A binder at this site has to cover nonpolar side chains that lie among charged and amide groups, on a surface made of helix, strands and loops. The target is an acetyltransferase (GNAT) domain-containing protein from Bacteroidota, and the binder is a nanobody. All structures and outcomes are computed rather than measured, so the predicted effects on binding may not hold.

Target sequence: MSLTIQQVPLEIIWQVRQEVMYPEHTIEQVKLEDDALGRHLGLFAAGELRSVISLFQQGDSLQFRKFATLLPHQGKGFGKHLLQEVFAQAKADGLATIWCNARTAAAPLYQQFGMVPIGETWQQHGHQFVKMQVTL

Starting nanobody: QVQLQESGGGLVQAGGSLRLSCKASGITSSIRIITWYRQAPGKERELVALITSGGSTNTVDSVKGRFTISRDNVQNTVYLEMNNLKPEDTAVYYCNAWVRGIISHYWGQGTQVTVSS

The predicted pose of the binder on its target:
């Protein structure tokens, strides 16, 4: 299966966030204030979009946010593949850290990439979160 | 279903201009975004410019001020006007149409642009 990674228009990124992560929110409510500064990628399988991720670099640190796989394609490894490529590129670029604010339910996936929890958990919108980080 | 056909590529000297066309056919009323991408030899495909069905446009910083995207809704054609071309603009240029939702999009076959020094 041919897998490629490409930038995706923000309008499409917002639709994915709304459909996959926040179906009860409006498109305006899923936008991030700093989206225009981010790099928004999609994994494509045979030319069709499967997963998305939003990347925000500050110095040598890379934050990822809004990591989502389209509903019909979940559970098939597409998200993991996209994250593998993000990590590989960050290492090739010489970045020092990757981090995210993770739902605790997703922590096992991120731990496979060497990420560890930092600090206390908190609650937001019915979900428990923790910052996770790895030194590259 | 949407079909896209690019045209207008070719060989041009540095500093020159080209206008690429992306003609859409099929269920064109479903198109929400037309995007131009390019792929240079040995590089990944990168986004260049887009235009929404509402007429909003965006171009990436590397071509800002040199490339302009526009639409002719009567002809169902989107144009990429490329001015002050540089050798680093050499690539295959592809158009892509995003339709209903996040899972439906279509690619054209691409058109070669070669800029000689």
């Amino acid at each position: 299966m041919s897998l490629t990674i490409q930038q995706v228009p923000l309008e499409i990124i917002w639709q994915v966030r709304q459909e996959v992560m926040y179906p009860e929110h409006t498109i305006e409510q899923v936008k991030l204030e700093d989206d225009a500064l981010g790099r928004h990628l999609g994994l494509f399988a045979a030319g069709e979009l499967r997963s998305v991720i939003s990347l925000f670099q500050q110095g040598d640190s890379l934050q990822f946010r809004k990591f989502a796989t389209l509903l019909p394609h979940q559970g098939k490894g597409f998200g993991k593949h996209l994250l593998q490529e993000v990590f590989a590129q960050a290492k090739a670029d010489g970045l020092a850290t990757i981090w995210c604010n993770a739902r605790t339910a997703a922590a096992p996936l991120y731990q496979q990439f060497g990420m560890v929890p930092i600090g206390e958990t908190w609650q937001q919108h019915g979900h428990q979160f923790v910052k996770m980080q790895v030194t590259l | 279903q949407v079909q896209l056909q690019e045209s207008g590529g070719g060989l041009v000297q540095a500093g020159g201009s080209l206008r690429l066309s992306c003609k859409a056919s099929g269920i064109t009323s479903s198109i929400r975004i037309i995007t131009w991408y390019r792929q240079a030899p040995g590089k990944e495909r990168e986004l260049v410019a887009l235009i929404t069905s509402g007429g909003s446009t965006n171009t990436v910083d590397s071509v800002k001020g040199r490339f302009t995207i526009s639409r002719d809704n009567v002809q169902n054609t989107v144009y990429l006007e490329m001015n002050n071309l540089k050798p680093e603009d050499t690539a295959v240029y592809y158009c892509n149409a995003w339709v209903r939702g996040i899972i439906s999009h279509y690619w054209g076959q691409g058109t070669q642009v070669t800029v000689s020094s």

Numbering is sequential along each chain, not by an antibody scheme. The starting design, which is the first lead, reaches the target's P9 with L47 and L50, and its nonpolar I12, F44 and L49 with W98. Binder Y37 hydrogen-bonds to the backbone of target Q7.

## Variant 1: position 35

The swap is T to P at position 35 in CDR1, where threonine only grazes target P9. The variant scores below the starting design, and the model cannot place it reliably. Proline lacks a backbone NH and may disturb the local fold.

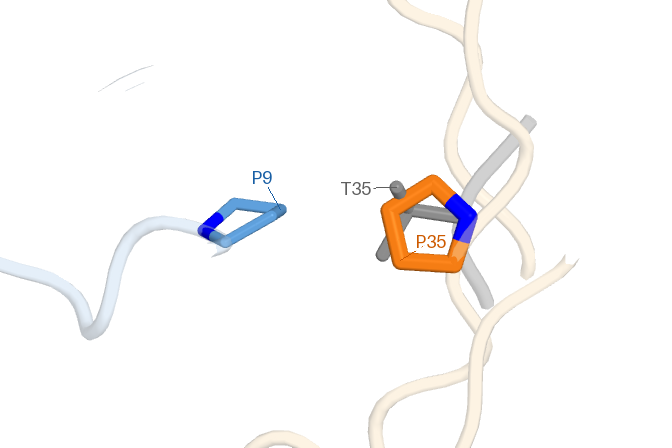
T to P at position 35 beside target P9, with the old side chain gray, the new one orange and target residues blue. In every panel, a dashed line is a polar contact in that particular model; the text counts only contacts that most of the models share.

## Variant 2: position 98

W to V at position 98 replaces a CDR3 ring that rests against target I12, F44 and L49. The swap is predicted to be deleterious. No dependable complex emerges, probably because valine is too small to cover this nonpolar patch.

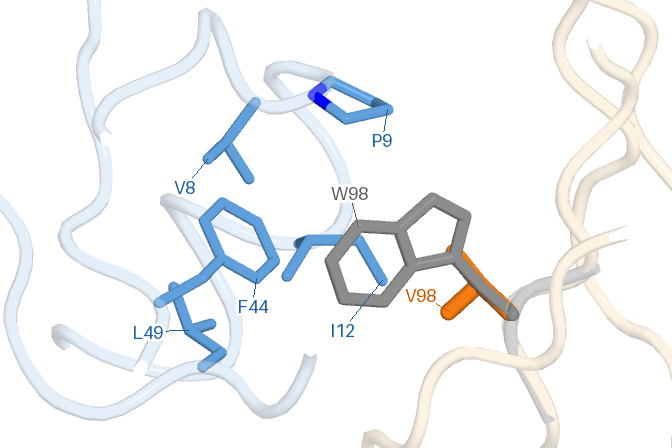
W to V at position 98, overlaid on the earlier pose, with target V8, P9, I12, F44 and L49.

## Variant 3: positions 33 and 50

I to V at position 33 (CDR1) accompanies L to K at position 50 (CDR2). The isoleucine contacts target E11 and I12, and the leucine contacts P9. The pair ranks worse, and its placement is uncertain. Either a shortened nonpolar contact or a charge beside P9 could be responsible.

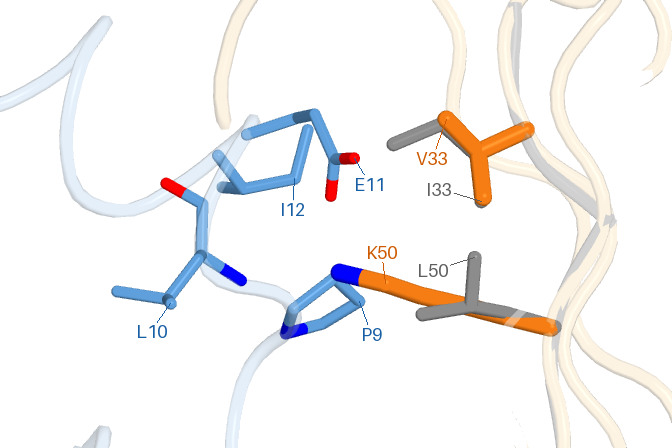
I to V at position 33 and L to K at position 50, overlaid on the earlier pose, with target P9, L10, E11 and I12.

## Variant 4: position 105

H to Q at position 105 changes a CDR3 residue that lies against target F44 and hydrogen-bonds to the backbone of G47. The modelled interaction gets stronger, and this variant becomes the current lead.

Glutamine keeps the F44 contact but not the hydrogen bond. Binder I103 now reaches target Q15, while binder I102 leaves Q15, V16 and E19. A flexible amide may suit this spot better than a ring, but the contacts do not explain the gain.

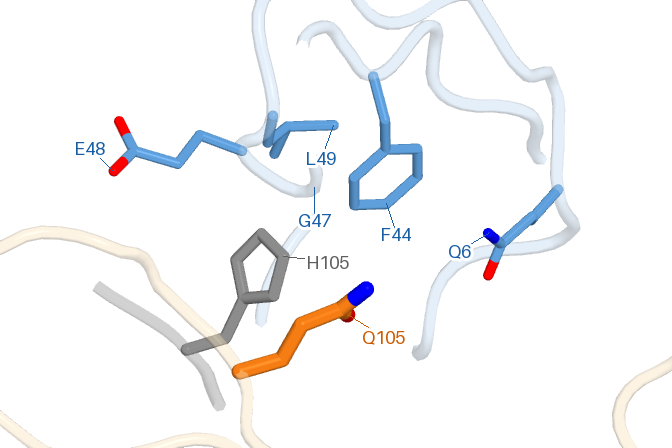
H to Q at position 105, with target Q6, F44, G47, E48 and L49.

## Variant 5: position 58

The swap is N to R at position 58 in CDR2, where asparagine has no lasting contact with the target. The variant scores far above the current lead and replaces it, carrying Q105 along.

R58 forms a salt bridge with target E11, which binder T52 now also touches. Binder I102 regains target Q15 and V16, while W98 loses target V8 and I103 loses Q15. The likely advantage is a positive side chain long enough to reach the glutamate.

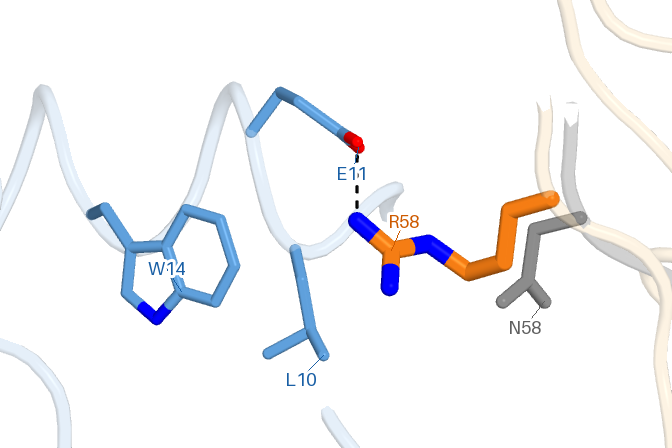
N to R at position 58, with target L10, E11 and W14.

## Variant 6: positions 33 and 58

I to R at position 33 comes with R to N at position 58. The outgoing isoleucine contacts target I12, and the outgoing arginine pairs with E11. By the model, this variant is much less likely to bind, and no pose is trustworthy. Undoing the salt bridge plausibly accounts for much of the drop, so the cost of R33 itself is unclear.

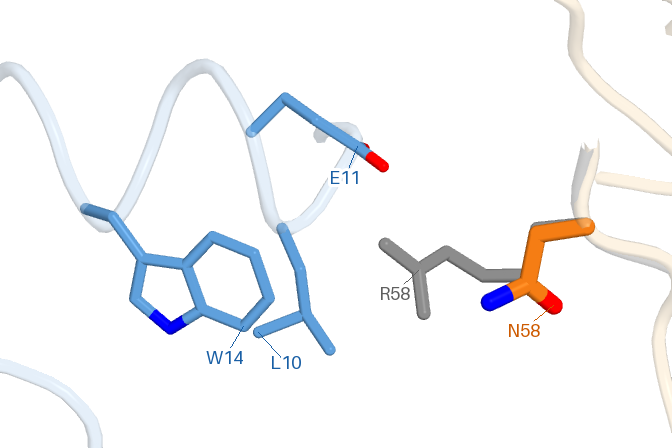
R to N at position 58, overlaid on the earlier pose, with target L10, E11 and W14.

## Variant 7: position 102

I to W at position 102 enlarges a CDR3 residue that touches target I12, Q15, V16 and L70. The modelled interaction gets much weaker.

Tryptophan keeps those partners and adds E19, and binder W98 regains target V8. However, binder R32 loses a hydrogen bond to target Q15, T52 leaves target E11, and W98 leaves target L49. The large ring appears to make its contacts at the expense of others.

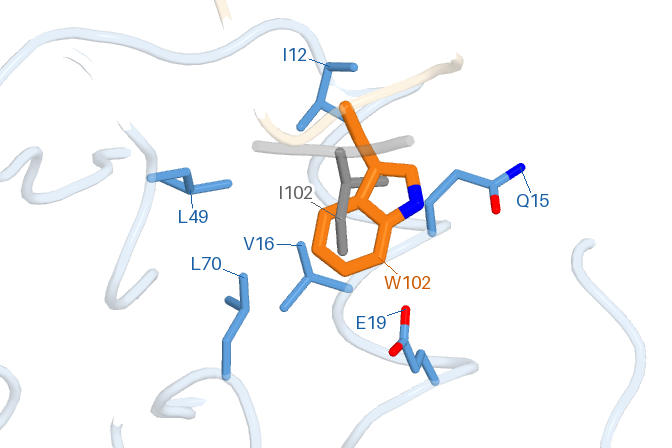
I to W at position 102, with target I12, Q15, V16, E19, L49 and L70.

## Variant 8: position 35

T to Y at position 35 puts an aromatic ring in place of the threonine that skims target P9. The variant ranks far worse than the current lead and yields no reliable binding geometry. There is probably too little room for tyrosine here.

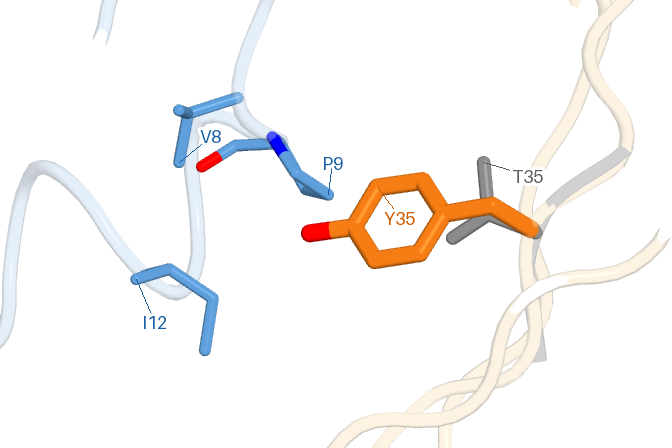
T to Y at position 35, overlaid on the earlier pose, with target V8, P9 and I12.

## Variant 9: position 50

L to I at position 50 exchanges the leucine lying against target P9 for its isomer. The variant scores below the current lead. Isoleucine still touches P9, so the contacts leave the loss unexplained, although branching nearer the backbone may fit the proline ring less well.

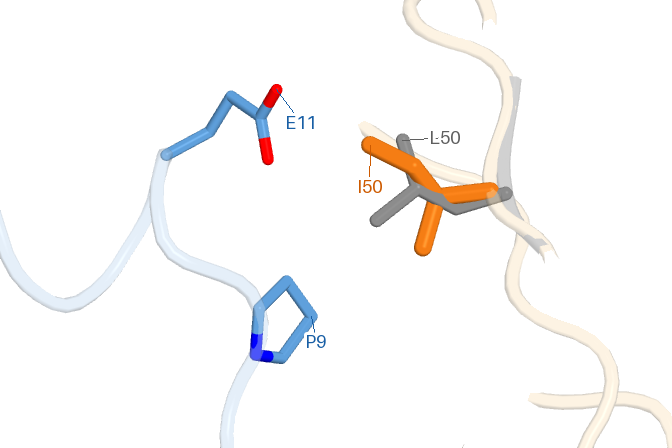
L to I at position 50, with target P9 and E11.

## Variant 10: positions 32 and 98

R to Q at position 32 (CDR1) is combined with W to M at position 98. The arginine hydrogen-bonds to target Q15, and the tryptophan covers P9, I12, F44 and L49. Together the swaps are predicted to be strongly deleterious, and the model settles on no convincing pose. Glutamine has less reach and methionine lacks a flat ring, but their effects cannot be separated.

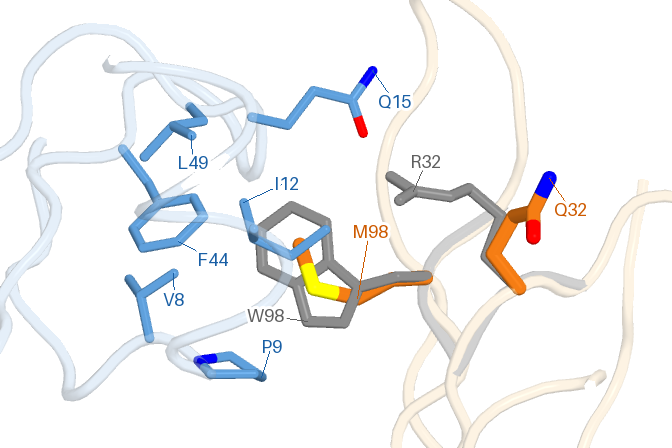
R to Q at position 32 and W to M at position 98, overlaid on the earlier pose, with target V8, P9, I12, Q15, F44 and L49.

## Variant 11: position 35

The swap is T to L at position 35, again replacing a marginal contact with target P9. This variant scores far below the current lead.

Leucine does press against P9, but the nanobody shifts. Binder Y37 loses its hydrogen bond to the target Q7 backbone, L50 leaves target P9, and I102 leaves target Q15. As with tyrosine, added bulk seems to keep the partners from seating closely.

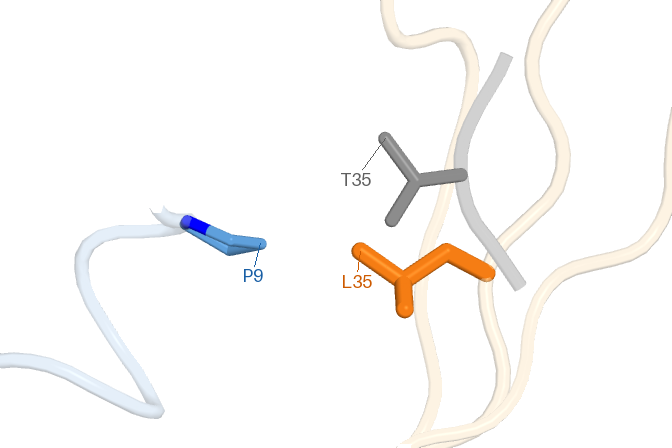
T to L at position 35, with target P9.

## Variant 12: position 33

I to V at position 33, now made alone, shortens the side chain touching target I12. The result ranks much worse.

Valine keeps no consistent target contact. Binder I103 also loses its contact with target E48 and its backbone hydrogen bond with L49. Isoleucine's extra carbon apparently supplies the reach to I12 and may steady the wider interface.

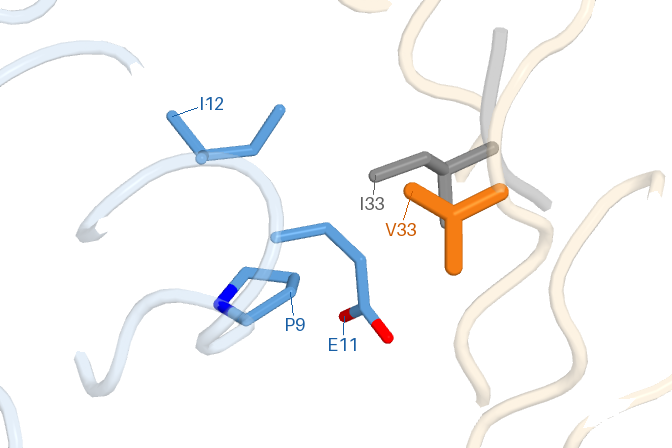
I to V at position 33, with target P9, E11 and I12.

## Variant 13: positions 58 and 103

R to K at position 58 is paired with I to L at position 103 in CDR3. The arginine bridges to target E11, while the isoleucine touches E48 and L70 and shares a backbone hydrogen bond with L49. The model rates this variant far less likely to bind.

K58 holds no stable contact, and L103 keeps only target L70. Binder T52 leaves target E11, and I102 leaves L70. Lysine may lack the reach and forked hydrogen bonding of arginine, although neither swap is isolated here.

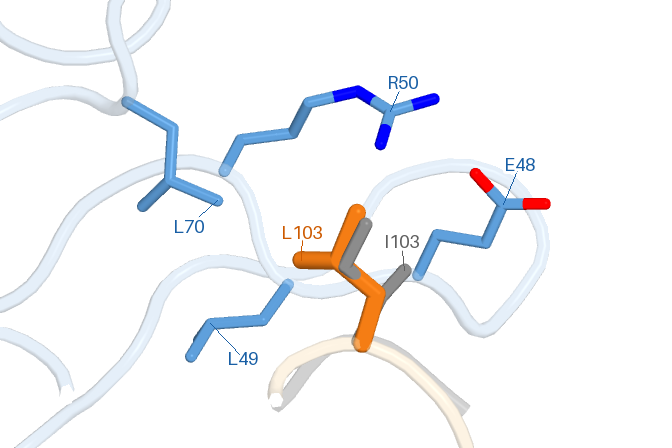
I to L at position 103, with target E48, L49, R50 and L70.

## Variant 14: position 32

R to S at position 32 replaces the side chain that hydrogen-bonds to target Q15. The modelled interaction becomes far weaker, with no well-defined pose. Serine is polar but presumably too short to reach Q15.

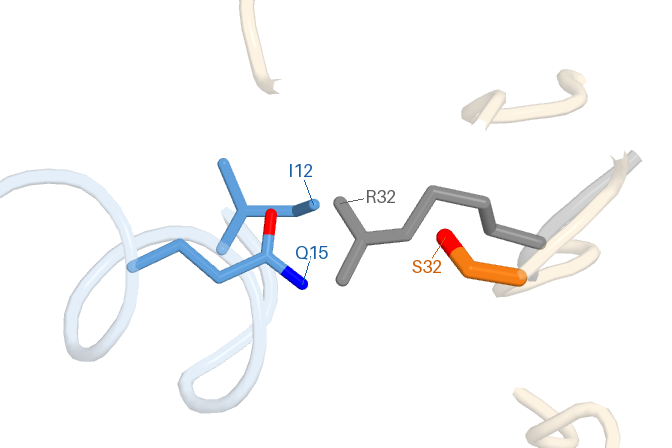
R to S at position 32, overlaid on the earlier pose, with target I12 and Q15.

## Variant 15: positions 98 and 103

W to F at position 98 joins I to L at position 103. The tryptophan contacts target P9, I12, F44 and L49, and the isoleucine contacts E48 and L70 and bonds to the L49 backbone. The combination is predicted to be beneficial and becomes the current lead.

F98 retains target I12 and F44, and L103 retains only the backbone bond. Binder Q105 gains a backbone-to-backbone hydrogen bond with target G47, while T52 leaves target E11 and I102 leaves V16 and L70. A smaller aromatic ring may let CDR3 settle against the target backbone, but neither swap can be credited alone. Leucine's tolerance here suggests that lysine was the main liability in variant 13.

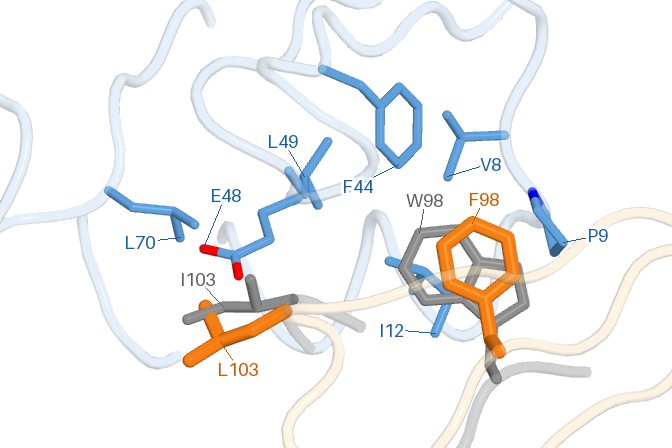
W to F at position 98 and I to L at position 103, with target V8, P9, I12, F44, E48, L49 and L70.

## The resulting design

Variant 15 is the best design overall, carrying R58, F98, L103 and Q105. It ranks far better than the start, and its interface is predicted with confidence.

Final sequence: QVQLQESGGGLVQAGGSLRLSCKASGITSSIRIITWYRQAPGKERELVALITSGGSTRTVDSVKGRFTISRDNVQNTVYLEMNNLKPEDTAVYYCNAFVRGILSQYWGQGTQVTVSS

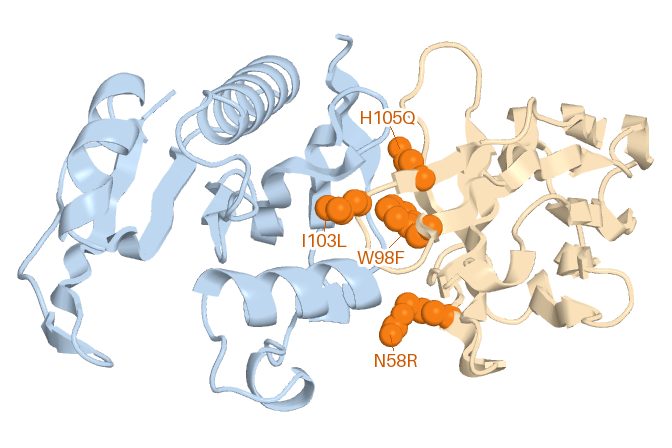
The final complex, with the target pale blue, the binder pale orange and side chains that differ from the start as orange spheres.

## What the target asks of a binder

The predictions favor arginine at binder position 58 to pair with target E11, and at position 32 to hydrogen-bond with Q15. Around target I12 and F44 they favor isoleucine at 33 and an aromatic ring at 98. Target P9 is covered by leucines at 47 and 50, with a small threonine nearby at 35.

Backbone hydrogen bonds run from binder Y37 to target Q7, L103 to L49, and Q105 to G47. Binder Q105 and W107 also meet target Q6, and framework E44 forms a salt bridge with target R39, though positions 37, 44, 47 and 107 remain untested.

The predictions disfavor proline or bulk at 35, tryptophan at 102, isoleucine at 50, shorter side chains at 32, 33 and 58, and probably nonaromatic residues at 98. Even conservative swaps can be costly here, and an added contact is no advantage when it displaces the surrounding ones.